The target was an ASCH domain-containing protein from Hyphomicrobiales, or possibly one domain of it: MKALTIWQPWATLIMAGVKPYEFRGWPAPVAIRGQRIAIHAGTRPVKKAEIADLIIRLRSAEAWSTALKPEALAMLERWHSNPLALPLASILGTAVLGDPKRAFEIVAEFGARLNDSDRDEHSNWAWPLTDIVPLEPIQPAKGLQGFWDWRA

The starting design was a 64-residue minibinder: MTPEEIFALARKYGSAHLREYVIAEKGLKVADAEPTDEDFERFASRMSEDELADFVADMEAFSQ

The two are predicted to dock like this:
């Protein structure tokens, strides 16, 4: 199974179903589209300041810029109080990687009513992540760059 | 891998890989669309060295 390494808190937000897209400057390779992938939390520690920025953005008119569902706010508030609750260097579960979309095509899903602007920053590719299956227990794993082979 | 090696591989894979996506981005017809050096430079200019390394790793993982 291919795994993708994602930094926290984003990896856990994916597993919670509140981050429906992974964003990259390129569309997902054709061979991985429609395939189930493992979601790997990277080794990089998350800082309270990074969580606080997401909380501020989710409470603002720029909430759409997070590409998170509103339900993420309560989760981020809890992690701000306890960032060590976020697992590192572990496979958290699996998801299906869908067909890539342009970021500007999905902006409305996050409440961009006042911000229906054609901003160049929306030219990134959105990789849909669906059918979330948590792994219990999570499994320690050392990640690699890009897609890597995980032996479940 | 050095920054120069990352960019050279990103250019190689980017030029071959981007055709379908440049068509979609530019709204071009498939038959007339070929990525240019400018298309690659625009693609690469928005990326950090780490992002380009991720792109190269993705292309290598699925190019076999």
């Amino acid at each position: 199974m291919k795994a993708l390494t994602i930094w926290q808190p984003w990896a856990t937000l994916i597993m919670a179903g509140v981050k429906p897209y992974e964003f990259r400057g390129w569309p997902a390779p054709v061979a991985i589209r429609g395939q189930r992938i493992a979601i790997h939390a990277g080794t990089r520690p998350v800082k309270k300041a990074e969580i606080a920025d997401l909380i501020i953005r989710l409470r603002s008119a720029e909430a759409w810029s997070t590409a998170l569902k509103p339900e993420a706010l309560a989760m981020l508030e809890r992690w701000h109080s306890n960032p060590l609750a976020l697992p590192l260097a572990s496979i958290l579960g699996t998801a299906v990687l869908g067909d890539p979309k342009r970021a500007f095509e999905i902006v409305a899903e996050f409440g961009a009513r006042l911000n229906d602007s054609d901003r160049d920053e929306h030219s990134n590719w959105a990789w849909p992540l669906t059918d979330i299956v948590p792994l219990e227990p999570i499994q320690p794993a050392k990640g690699l760059q890009g897609f890597w082979d995980w032996r479940a | 891998m050095t920054p120069e090696e990352i960019f050279a591989l990103a250019r190689k894979y980017g030029s071959a890989h981007l055709r379908e996506y440049v068509i979609a981005e530019k709204g071009l017809k498939v038959a007339d669309a070929e990525p240019t050096d400018e298309d690659f430079e625009r693609f690469a200019s928005r990326m950090s060295e780490d992002e380009l390394a991720d792109f190269v790793a993705d292309m290598e993982a699925f190019s076999q």

The site lay along a target loop running through G25, W26, P27 and P29, bordered by A31 and I32, strand residues including K2, R24 and F147, and a second loop carrying Q145. At the start, the binder's F43, M47 and F55 gathered against the target's W26, while its Y21 and M59 rested on the two prolines. The binder's third helix offered hydrogen bonds from D50, D54 and D58, and its F62 lay near the chain end. Every structure and every change in binding described here came from a model's predictions, not from measurement.

With the first candidate, D58->Y, predicted binding got worse. From the third helix, the aspartate had hydrogen-bonded to the target's W26 and to the backbone of its F147. Tyrosine could not be placed with confidence, but a bulky ring was probably a poor substitute for a short polar group between those aromatics. The starting design remained the running best.

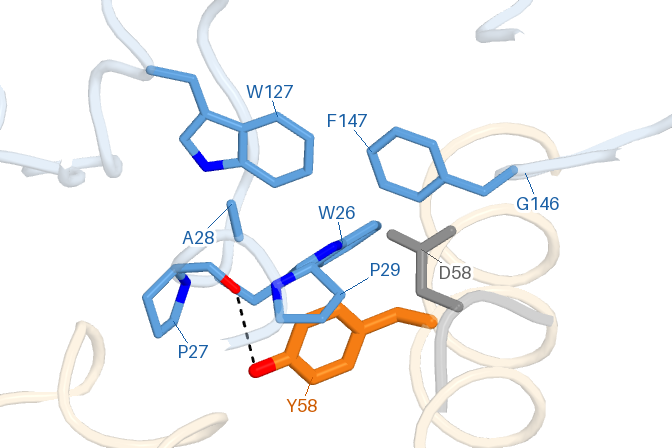
D58->Y is shown near the target's W26, W127 and F147, with the old side chain in gray, the new one in orange and target residues in blue. The close-ups each come from a single predicted structure, whose polar contacts are dashed; the text goes by what most predictions agree on, which may be fewer bonds.

The computed effect of A61->R + F62->M was unfavorable. In the binder's terminal loop, A61 had only grazed the target, whereas F62 had spread across its K2, P29, A31, I32 and F147. No reliable pose emerged. Flexible methionine may have covered that largely nonpolar patch less well, or arginine may have been unwelcome near the target's K2; the pair did not separate these possibilities.

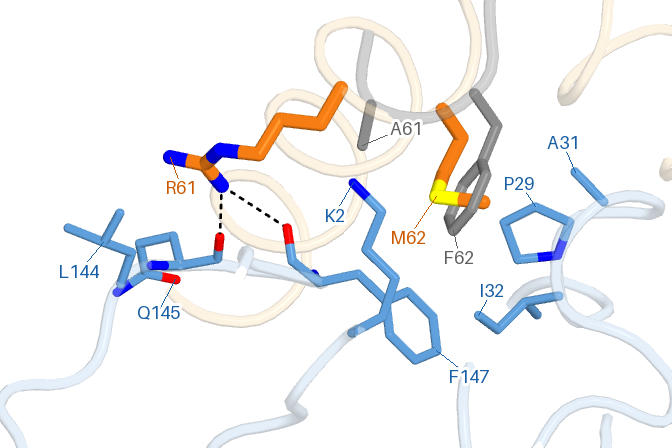
A61->R + F62->M is shown with the target's K2, P29, A31, I32 and F147.

According to the model, G14->F + E51->D likely enhanced binding greatly. Position 14, in the first helix, had no steady target contact before or after, and position 51, in the third, only brushed the target's W26 in either form. Elsewhere, the binder's A24 and A61 came to rest on the target's R102 and F147, respectively, while its D58 lost the backbone hydrogen bond. The edited residues' contacts did not explain the gain. Replacing a flexible glycine might have steadied the helix, but neither edit was tested alone. Both were carried forward in the new running best.

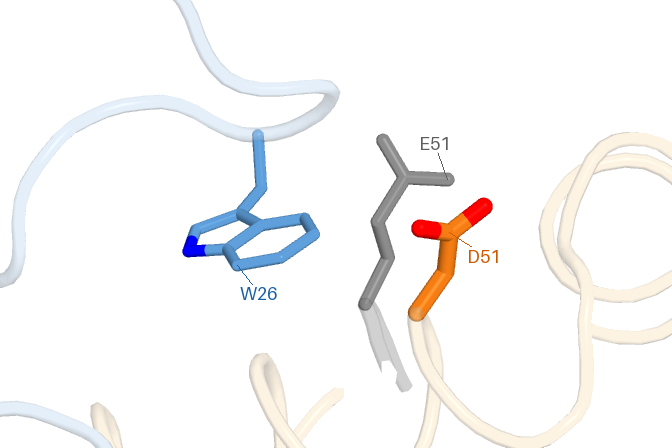
E51->D is shown beside the target's W26.

When it came to L18->G, predicted binding became far worse. This first-helix leucine had lain against the target's P27, and without it the model could not settle on a pose. Glycine offers no side chain to cover a proline ring and tends to loosen helices, so both packing and fold may have suffered.

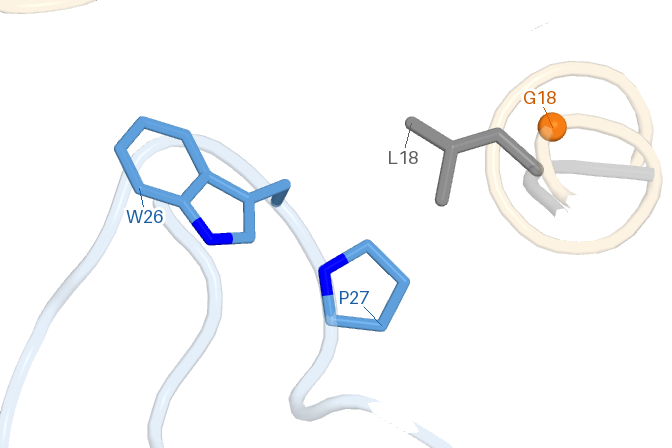
L18->G is laid onto the earlier design's pose, near the target's W26 and P27.

The modelled effect of M59->V was strongly unfavorable. Methionine had extended from the third helix to the target's P29, while the valine variant's placement was uncertain. Valine is also hydrophobic, but it is shorter and branches near the backbone, which suggested that reach or helical fit mattered here.

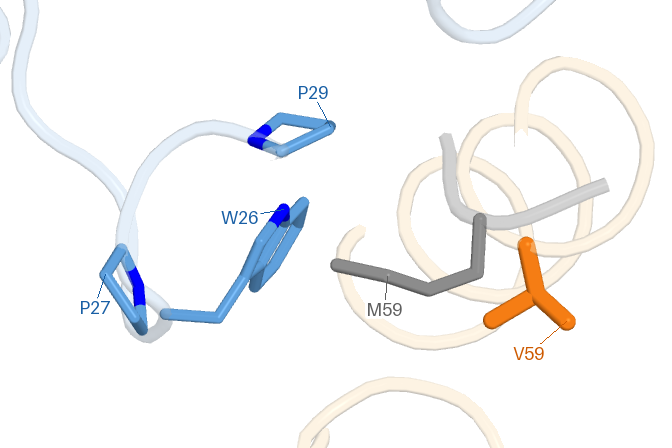
M59->V is shown with the target's W26, P27 and P29.

By the model's account, F43->M + D54->L likely diminished binding sharply. In the second helix, F43 had packed against the target's W26, whereas methionine merely skimmed its G25. In the third, leucine gave up the aspartate's hydrogen bond to the target's Q145 and leaned on its R24, W26 and Q145. The pose shifted, and the binder's M47 left the target's G25. The new packing did not compensate, perhaps because an aromatic partner for the tryptophan had gone, though either edit could have been responsible.

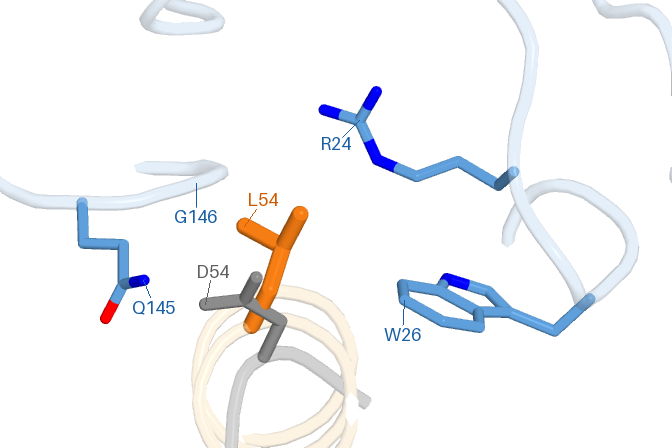
D54->L is shown among the target's R24, W26, Q145 and G146.

With Y21->K + F62->D, computed binding fell steeply. The first-helix tyrosine had covered the target's P27 and W125, and F62 had occupied the patch around its P29 and I32. The model found no dependable arrangement for the variant. Both edits put a charge where a ring had met mostly nonpolar surface, a plausible cause of the loss that could not be assigned to just one.

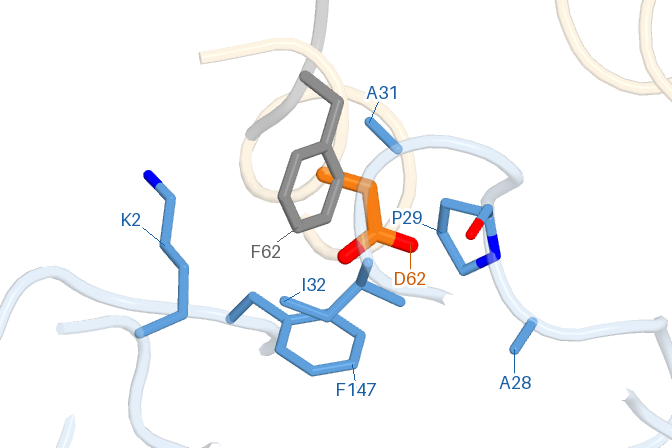
F62->D is laid onto the earlier design's pose, with the target's K2, P29, A31, I32 and F147.

For M47->L + F55->L, the predicted effect was heavily unfavorable. M47, in the loop before the third helix, had touched the target's G25 and W26, and F55, within that helix, had also met the tryptophan. The new complex was too uncertain to interpret. Both positions stayed hydrophobic, so shape or reach may have mattered more than greasiness.

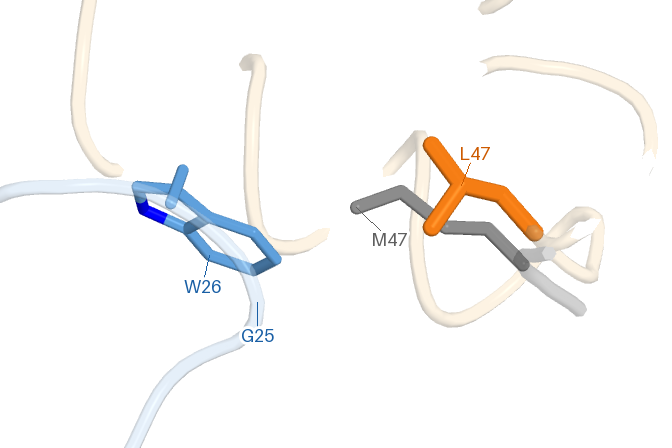
M47->L is laid onto the earlier design's pose, beside the target's G25 and W26.

The model indicated that R42->D likely had little or no effect on binding. Neither residue at this second-helix position held a steady target contact, which probably explained why a charge reversal was tolerated. The binder's D58 stopped packing on the target's W26, at no evident cost. The edit was not retained.

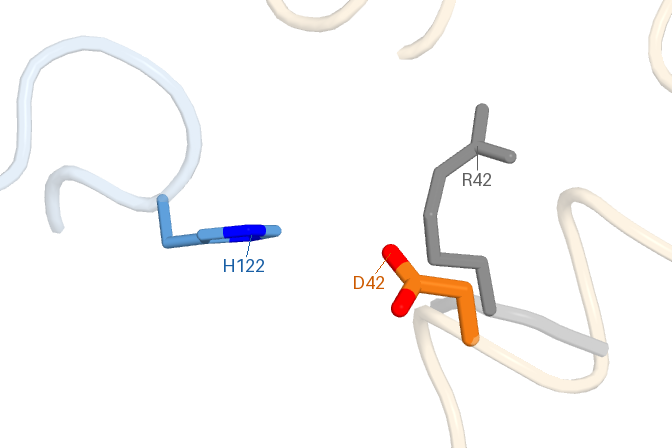
R42->D is shown with the target's H122.

As for M47->Y + F55->L, predicted binding got much worse. The same two binder contacts with the target's G25 and W26 region were at stake, and again no trustworthy pose was obtained. F55->L was common to both losing pairs, casting suspicion on the removal of that ring from the tryptophan, although it was never tried alone.

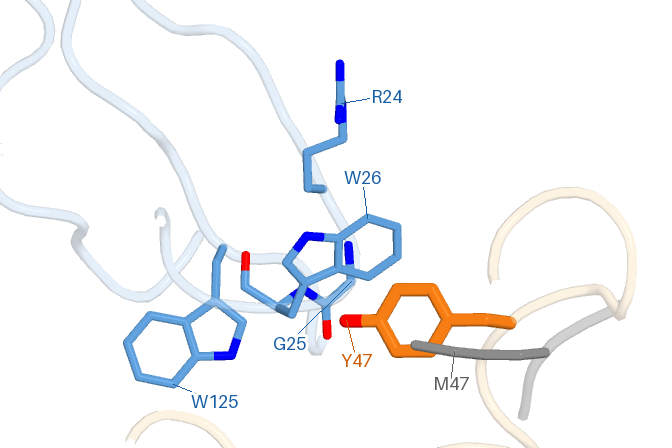
M47->Y is laid onto the earlier design's pose, near the target's R24, G25, W26 and W125.

The computed effect of I6->K + A53->L was very unfavorable. Position 6, in the first helix, stayed clear of the target, and position 53, in the third, hardly reached its Q145 as either residue. The binder's E20 even gained packing on the target's P27, and its D58 recovered the hydrogen bond to the backbone of the target's F147. The contacts thus left the loss unexplained; a disturbance within the binder's own fold was one possibility.

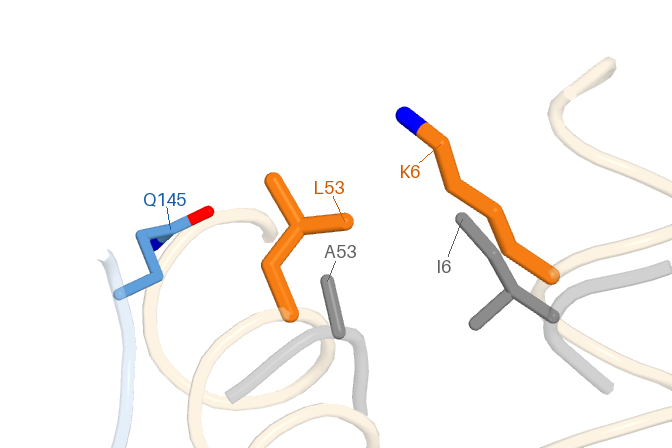
I6->K + A53->L is shown with the target's Q145.

Judging by the model, E20->F + A57->L likely weakened binding considerably. The first-helix glutamate had formed a salt bridge with the target's R33, and the third-helix alanine had sat against its Q145. The variant's position could not be established. Phenylalanine cannot pair with a charge, and leucine may have crowded a spot suited to a methyl group; either could have contributed.

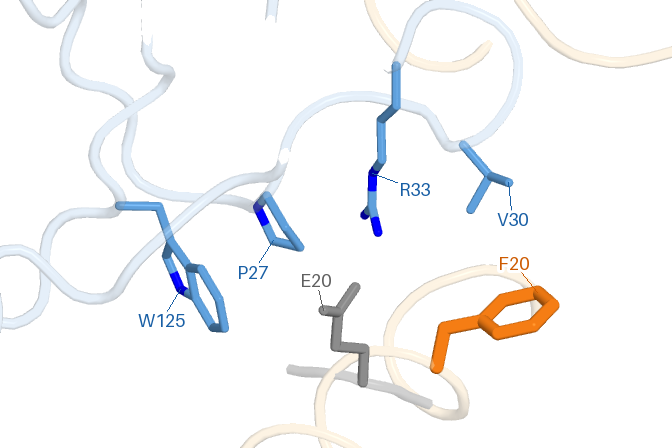
E20->F is laid onto the earlier design's pose, with the target's P27, V30, R33 and W125.

In the case of D54->Q, predicted binding stayed about where it was. Glutamine kept the packing against the target's W26 and traded the hydrogen bond with its Q145 for simple contact. Neither that bond nor the negative charge appeared essential, so losing them was unlikely to be the whole story of the earlier pair containing D54->L. The running best kept aspartate.

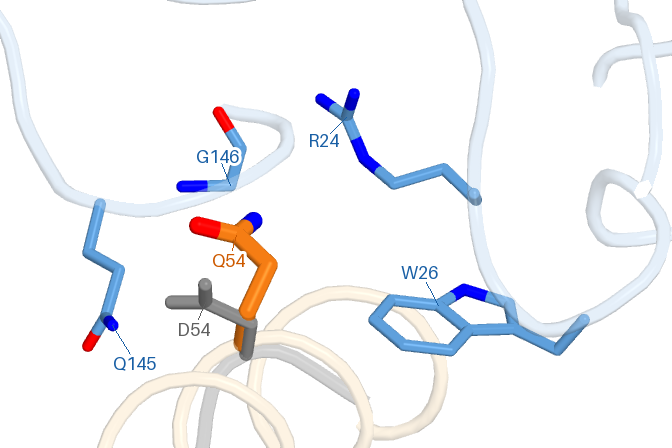
D54->Q is shown among the target's R24, W26, Q145 and G146.

The modelled effect of M47->R was favorable. Where methionine had packed on the target's G25 and W26, arginine hydrogen-bonded to the backbone of G25. The binder's L18 also gained contact with the tryptophan, while its D58 ceased packing on the target's F147. Glycine leaves its backbone accessible, and a long hydrogen-bond donor probably exploited this better than the nonpolar methionine had. This candidate became the running best.

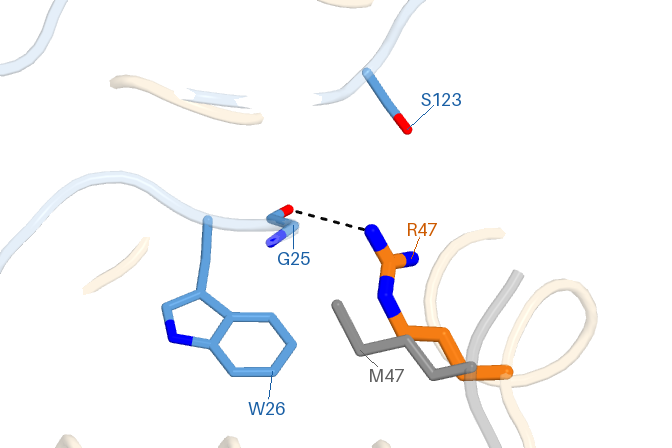
M47->R is shown with the target's G25, W26 and S123.

From the model's output, E20->R + A61->N likely reduced binding a great deal. The binder's E20 had paired with the target's R33, and its A61 had rested on the target's F147. No convincing pose remained. Arginine would have faced a like charge, and asparagine would have brought a larger, polar group against an aromatic ring. Both looked unsuitable, but their effects were not separated.

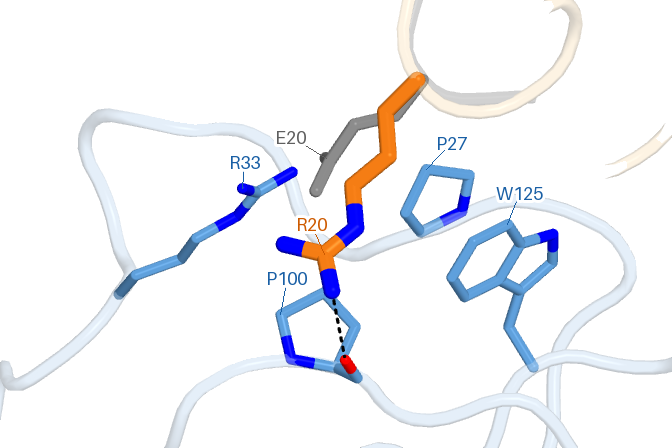
E20->R is shown near the target's P27, R33, P100 and W125.

With D58->N, predicted binding declined. In the running best, the aspartate had made a salt bridge with the target's R24 while hydrogen-bonding to and packing on its W26. Asparagine lost these and packed on the target's F147 instead, and the binder's D54 took over the salt bridge. Since the two side chains are similar in size, the carboxylate itself seemed to matter, consistent with the earlier result for tyrosine.

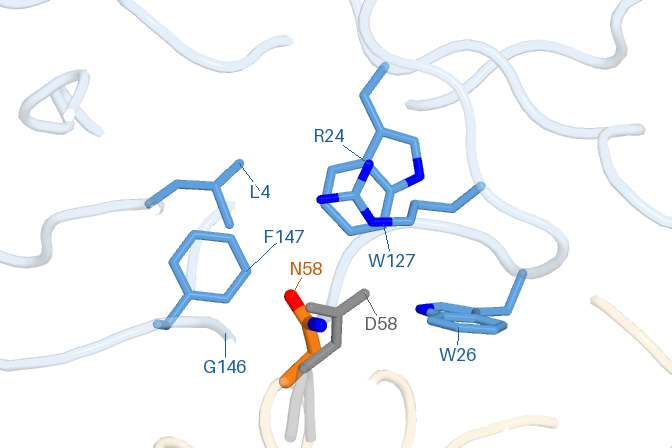
D58->N is shown with the target's R24, W26, W127 and F147.

The overall best design carried G14->F + E51->D + M47->R, had a confidently modelled interface, and was predicted to bind far better than the start: MTPEEIFALARKYFSAHLREYVIAEKGLKVADAEPTDEDFERFASRRSEDDLADFVADMEAFSQ

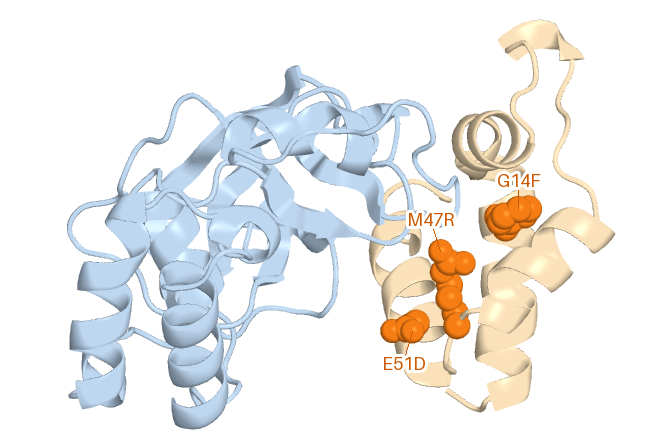
The whole final complex is shown with the target in pale blue, the binder in pale orange and the side chains that differ from the start as orange spheres.

Taken together, the predictions favored a binder that surrounded the target's W26, P27 and P29 with well-fitted nonpolar side chains. Single edits supported leucine at binder position 18 and a long methionine at 59. Paired edits suggested, less directly, keeping aromatic rings at 43 and 55 against the tryptophan, at 21 over the target's P27 and W125, and at 62 on the patch around its I32 and F147.

Around this core, the predictions favored aspartate at binder position 58 for the target's R24 and W26, and arginine at 47 for the backbone of its G25. More tentatively, they supported glutamate at 20 opposite the target's R33, small residues at 57 and 61, and F14 and D51 kept together. Binder positions 42 and 54 tolerated aspartate and glutamine, respectively. The changes to avoid were shortening the nonpolar contacts, replacing rings with charges, and removing the acids at 20 and 58, and even residues with little target contact could not be assumed free to vary.